A nanobody against the C-terminal domain of an MT1864/Rv1816-like regulator

The surface covered by this nanobody consists of several helices and an adjoining loop on the target, the C-terminal domain of an MT1864/Rv1816-like HTH-type transcriptional regulator from Actinomycetes. All structures and binding outcomes here were predicted by computation, not measured.

The target sequence: MVAHVLDELADRVAAALAGRAGKDALVAFATAYREFAKAHPGRYAATQPRLDPQKATPEVVAAGRRHAELTRAILRGYGVPESEQTPAVRLLSSTFHGYVTLEIAGGFAHTGDVDASWSRILDALDVTLRNWPTD

The starting nanobody: QVQLQESGGGLVQAGGSLRLSCAASGSISDGYWRGWYRQAPGKEREFVAAINSGGSTQYADSVKGRFTISRDNAKNTVYLQMNSLKPEDTAVYYCAVVVSDFFIEAYWGQGTQVTVSS

Numbering runs sequentially along each chain, with no antibody scheme. At the start, the binder's CDR3 laid Phe102 and Phe103 against the target's helices, while binder Trp33, Phe47, Ala50 and Gln58 gathered around Pro53 in the target's loop.

The first design made the CDR3 swap I104M, and its predicted hold on the target was firmer than the starting nanobody's. Isoleucine had rested against target Leu51 and Ala56; methionine kept both and also reached Lys55. A longer, flexible, nonpolar side chain probably follows this loop more closely. The swap was carried forward.

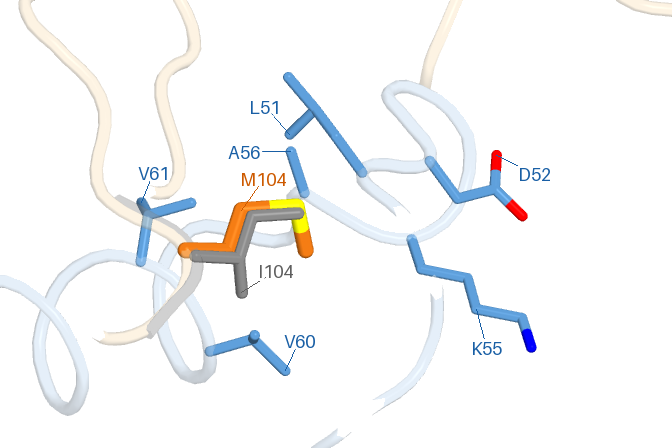
I104M among target Leu51, Lys55 and Ala56, with the old side chain gray, the new one orange and target residues blue. Only one of the repeated predictions is pictured each time, with dashes for its possible hydrogen bonds; only those that persist from model to model count as bonds in the text.

Next came F103Y + M104R + E105G, and the computed verdict was severely detrimental. The complex could not be modelled reliably. Phe103 had touched target Leu6, Leu9, Thr47 and His67, Met104 had lain along the loop, and Glu105 had formed salt bridges with Arg65 and Arg72. Polar groups at two greasy sites may have hurt, but the swaps could not be judged separately.

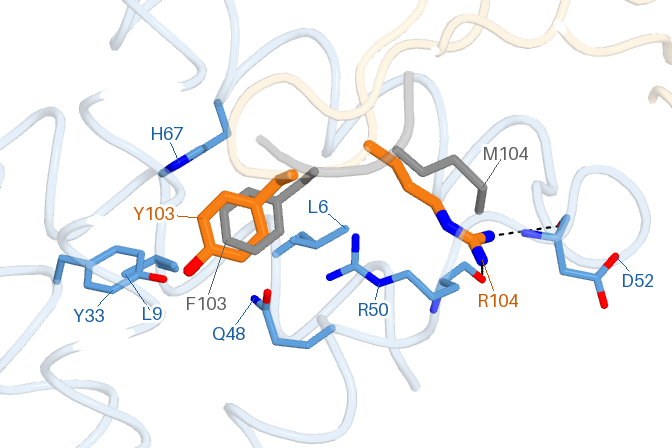
M104R and F103Y near target Leu6, Leu9, Tyr33, Arg50 and Asp52.

M104N brought a large predicted loss in complex formation. Asparagine hydrogen-bonded to the backbone of target Pro49 and Leu51 and touched Arg50 and Leu51, but gave up Lys55 and Ala56; binder Glu105 picked up Ala68. The new hydrogen bonds apparently could not repay the nonpolar packing that isoleucine or methionine had supplied.

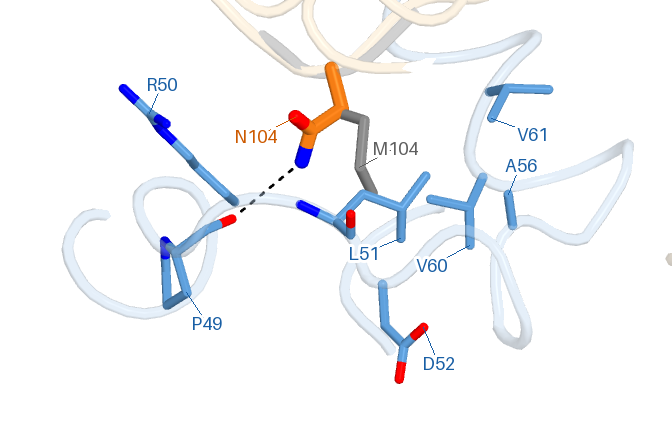
M104N beside target Pro49, Arg50, Leu51 and Ala56.

Once A106E was made, the modelled interaction was badly undermined, and no dependable binding geometry emerged. The CDR3 alanine had sat against target Val61, its backbone hydrogen-bonded to Arg65. Glutamate might seem a good partner for that arginine, but a larger, charged group probably does not fit against the valine.

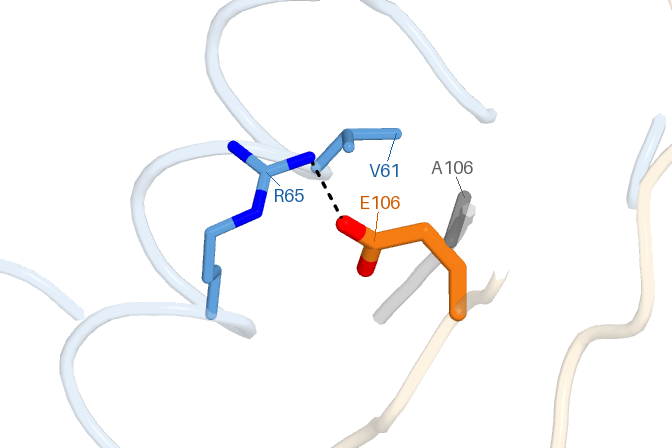
A106E next to target Val61 and Arg65.

Against the best design so far, V99T + D101S + F103G had a far looser predicted hold, with the binder's placement left uncertain. Val99 had only grazed target Leu51, but Asp101 had made a salt bridge with Arg90 and a backbone hydrogen bond to Ser93. Stripping the Phe103 ring from Leu6 and Leu9 was a plausible cause, though not isolated here.

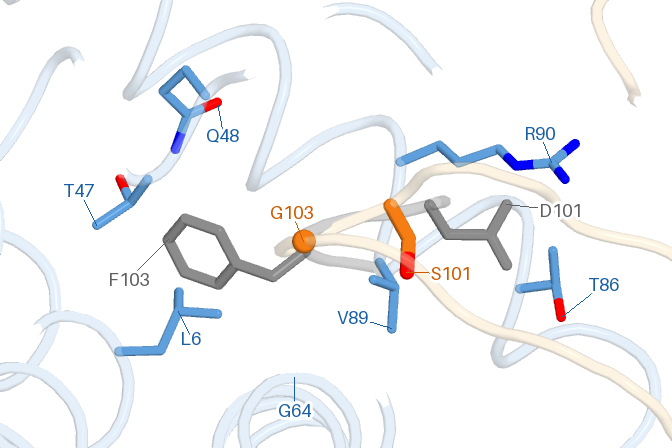
F103G and D101S with target Leu6, Thr47, Val89 and Arg90.

E105Q was computed to be inconsequential and was not kept. Glutamine still leaned on target Arg65 but lacked the salt bridges to Arg65 and Arg72, while binder Asp101 shifted its packing from Arg90 to Val89. Those bridges seemed worth little, as is common for ion pairs that compete with water.

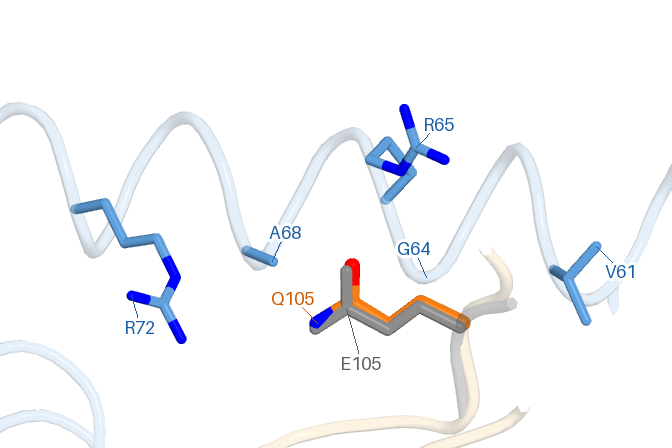
E105Q near target Arg65, Ala68 and Arg72.

S29N, in CDR1, made no real difference to predicted complex formation and was set aside. Serine had just brushed target Thr86 and Arg90, and asparagine found no lasting partner, as might be expected at the rim of an interface. Binder Glu44 came close to the like-charged target Glu59 without an evident net cost.

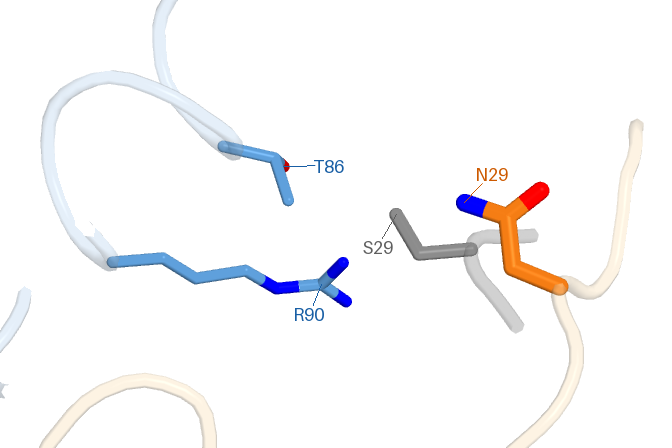
S29N with target Thr86 and Arg90.

With V99F, the modelled interaction was strengthened. Like valine, phenylalanine hardly met target Leu51. Elsewhere, binder Glu105 gained target Gly64, Ser100 lost its packing against Leu51, and Ala106 and Tyr107 let go of Arg65. These contacts did not explain the gain, although the ring may have helped shape CDR3. This became the best design so far.

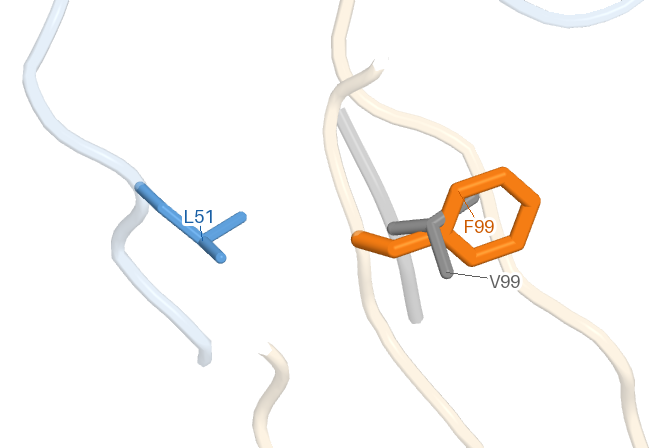
V99F and target Leu51.

The design S100R + D101I + F102W had a firmer predicted hold than that. Where Ser100 had skimmed target Leu51, arginine lay along Gln48 and Leu51 and hydrogen-bonded to the backbone of Thr47 and Pro49. Ile101 traded aspartate's bonds to Arg90 and Ser93 for packing against Thr86 and Val89. Trp102 kept phenylalanine's contacts with Phe29, Tyr33, Thr71, Val89 and Ser93 and added His67, Leu92 and Phe96, suggesting a hydrophobic pocket with room for the bigger ring. The credit could not be divided, and all three swaps were carried forward.

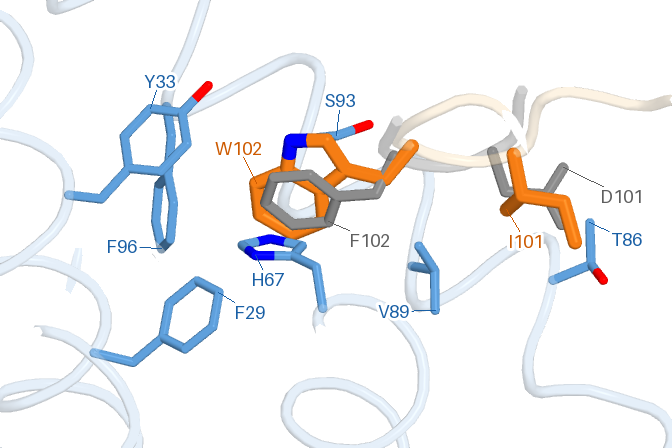
F102W and D101I among target Phe29, Tyr33, His67, Thr86, Val89 and Phe96.

At the same positions, R100F + I101Y + W102E was computed to be highly detrimental, yielding no trustworthy model of the complex. It removed the arginine's hydrogen bonds to the target backbone, put a bulky ring where isoleucine had met Val89, and offered a carboxylate to the tryptophan's pocket. Burying that charge would likely be costly, but any of the three could have contributed.

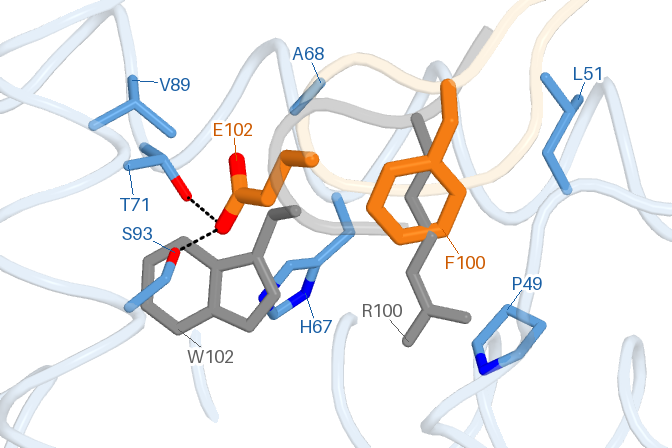
W102E and R100F with target Pro49, Leu51, His67, Thr71 and Val89.

R100Y + F103L + A106L gave a large predicted loss in complex formation, and the binder could not be placed with confidence. Arg100 had gripped the target backbone, Phe103 had reached Leu6 and Leu9, and Ala106 had sat against Val61. All the replacements were largely hydrophobic, so greasiness alone was apparently not enough.

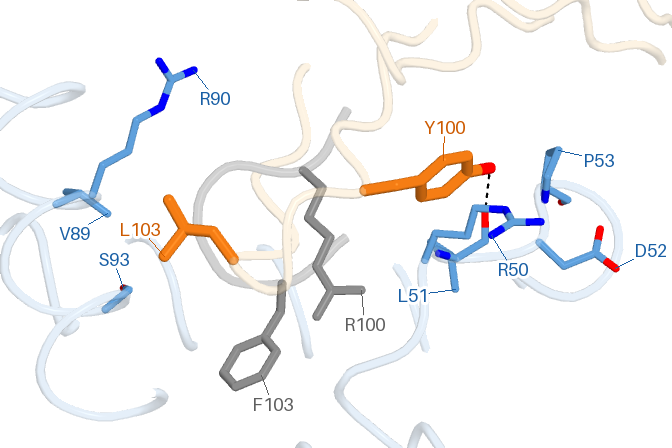
F103L and R100Y with target Arg50, Leu51, Pro53, Val89 and Ser93.

After Y59G, in CDR2, the modelled interaction stayed about level with the best design so far, and the swap was not adopted. Tyrosine had only fleetingly touched target Gln54, and glycine made no steady contact; binder Arg100 also slipped off Leu51. The ring seemed to add little to the interface.

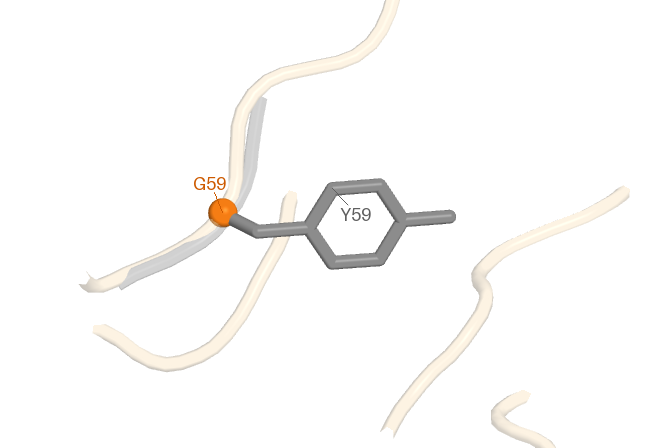
Y59G, with no target residue close enough to be drawn.

F103K loosened the predicted hold. Lysine kept contact with target Leu6 and His67, added Gly64 and hydrogen-bonded to the Thr47 backbone, but lost the ring's packing against Leu9 and Thr47. Binder Arg100 lost its own bond to Thr47 and its contact with Gln48, and binder Tyr37 left Ala56. Lysine probably filled the site less well and competed with the arginine for the same backbone.

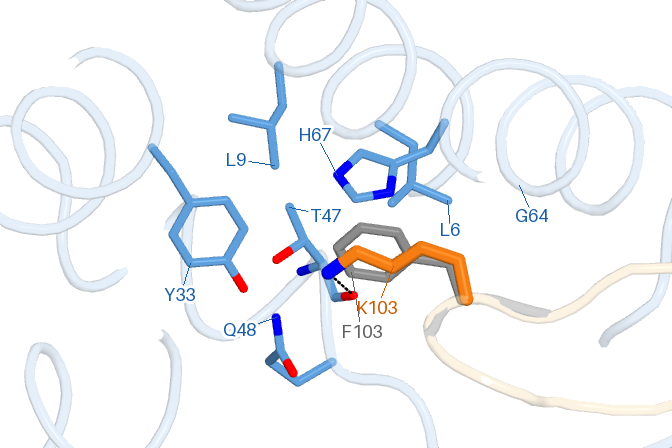
F103K among target Leu6, Leu9, Thr47, Gly64 and His67.

For F99L, the computed verdict was strongly detrimental. Leucine grazed target Leu51 just as phenylalanine had, yet binder Tyr37, Glu105 and Trp108 lost contact with target Ala56, Gly64 and Pro58, respectively. Since valine had also fared less well than phenylalanine, the ring may help seat the binder indirectly; its own contacts did not account for so large an effect.

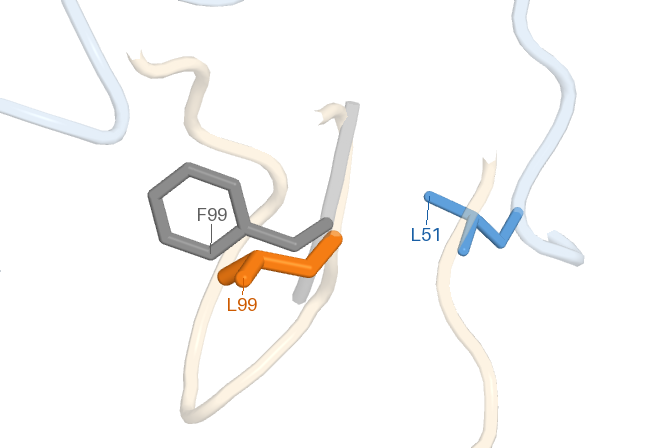
F99L and target Leu51.

R100Y on its own meant a predicted loss in complex formation. Tyrosine rested on target Pro49 and Leu51 but lacked arginine's hydrogen bonds to the Thr47 and Pro49 backbone, and binder Phe103 drew away from Leu9. This stretch seemed to favor a long hydrogen-bond donor able to reach its carbonyls. The loss was milder than with R100Y + F103L + A106L, suggesting that one or both leucines had added harm.

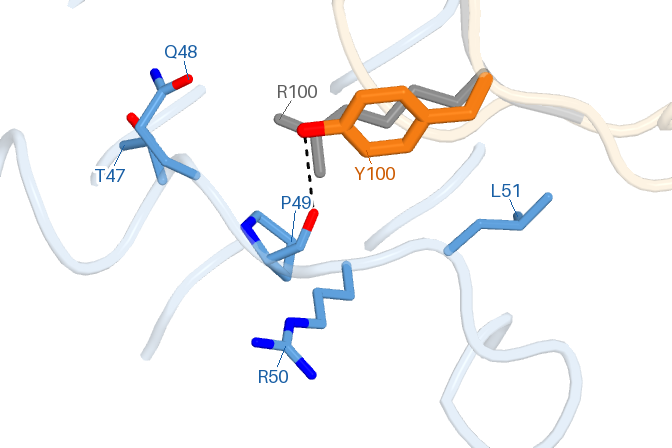
R100Y along target Thr47, Gln48, Pro49 and Leu51.

When A106E was made again, now alongside Phe99, Arg100, Ile101 and Trp102, the modelled interaction was severely undermined. Alanine had still been touching target Val61, and glutamate again left the complex without a credible arrangement. The improvements elsewhere in CDR3 did not rescue what looked like a local misfit.

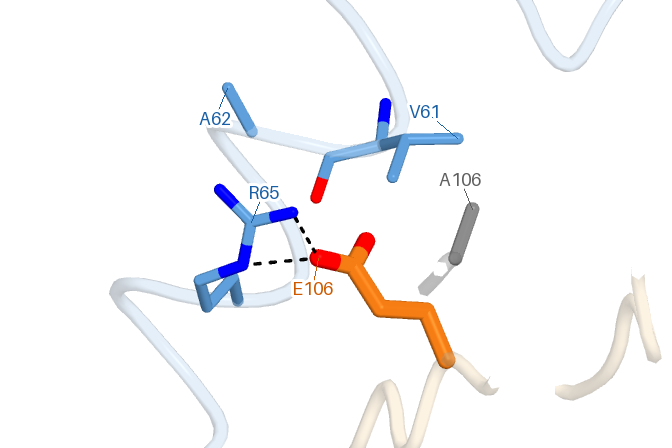
A106E beside target Val61, Ala62 and Arg65.

With Y59F, the predicted hold was neither firmer nor looser than that of the best design so far, and the swap was not kept. Phenylalanine brushed target Gln54 as lightly as tyrosine had. Together with the glycine result, this suggested that neither hydroxyl nor ring mattered much here.

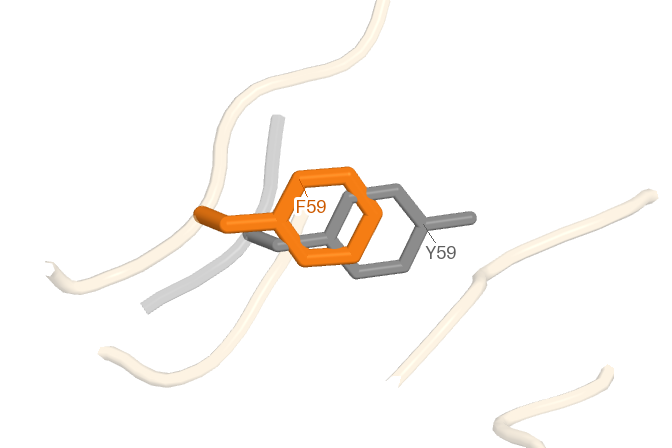
Y59F, with no target residue near enough to be shown.

The best design overall carried V99F + S100R + D101I + F102W + M104 from the I104M swap, all in CDR3. It was predicted to bind far better than the starting nanobody, with a confidently modelled interface.

Its sequence: QVQLQESGGGLVQAGGSLRLSCAASGSISDGYWRGWYRQAPGKEREFVAAINSGGSTQYADSVKGRFTISRDNAKNTVYLQMNSLKPEDTAVYYCAVVFRIWFMEAYWGQGTQVTVSS

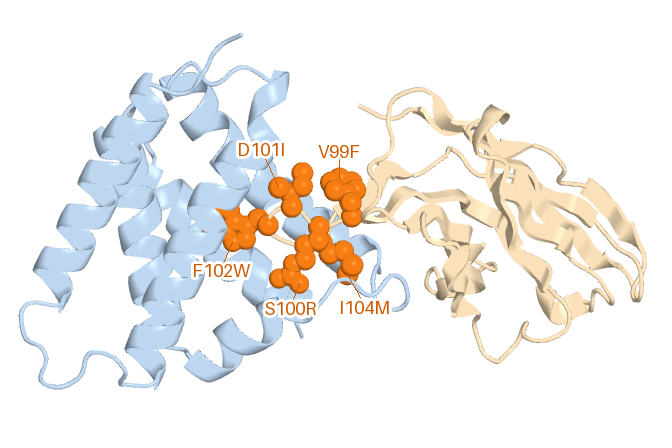
The whole final complex, with the target pale blue, the binder pale orange and side chains that differ from the start as orange spheres.

The predictions favor a binder that presents large aromatic side chains to this target's helices: Trp102 in the pocket lined by target Phe29, Tyr33, Leu92 and Phe96, and Phe103 against Leu6, Leu9 and His67. Beside them, nonpolar Ile101 covers target Thr86 and Val89, though it and Trp102 were introduced only as part of a group. Along the target's loop, the models prefer Arg100 for bonding to the Thr47 and Pro49 backbone, and a flexible, nonpolar Met104 against Leu51, Lys55 and Ala56. They also favor Phe99, apparently for indirect support, and the small Ala106 against target Val61. The binder residues around target Pro53 stayed in place but were never varied.

The predictions argue against a charge at binder position 103 or 106, a short polar residue at 104, tyrosine at 100 and leucine at 99. They offer little reason to work on positions 29 and 59, or to chase salt bridges from position 105.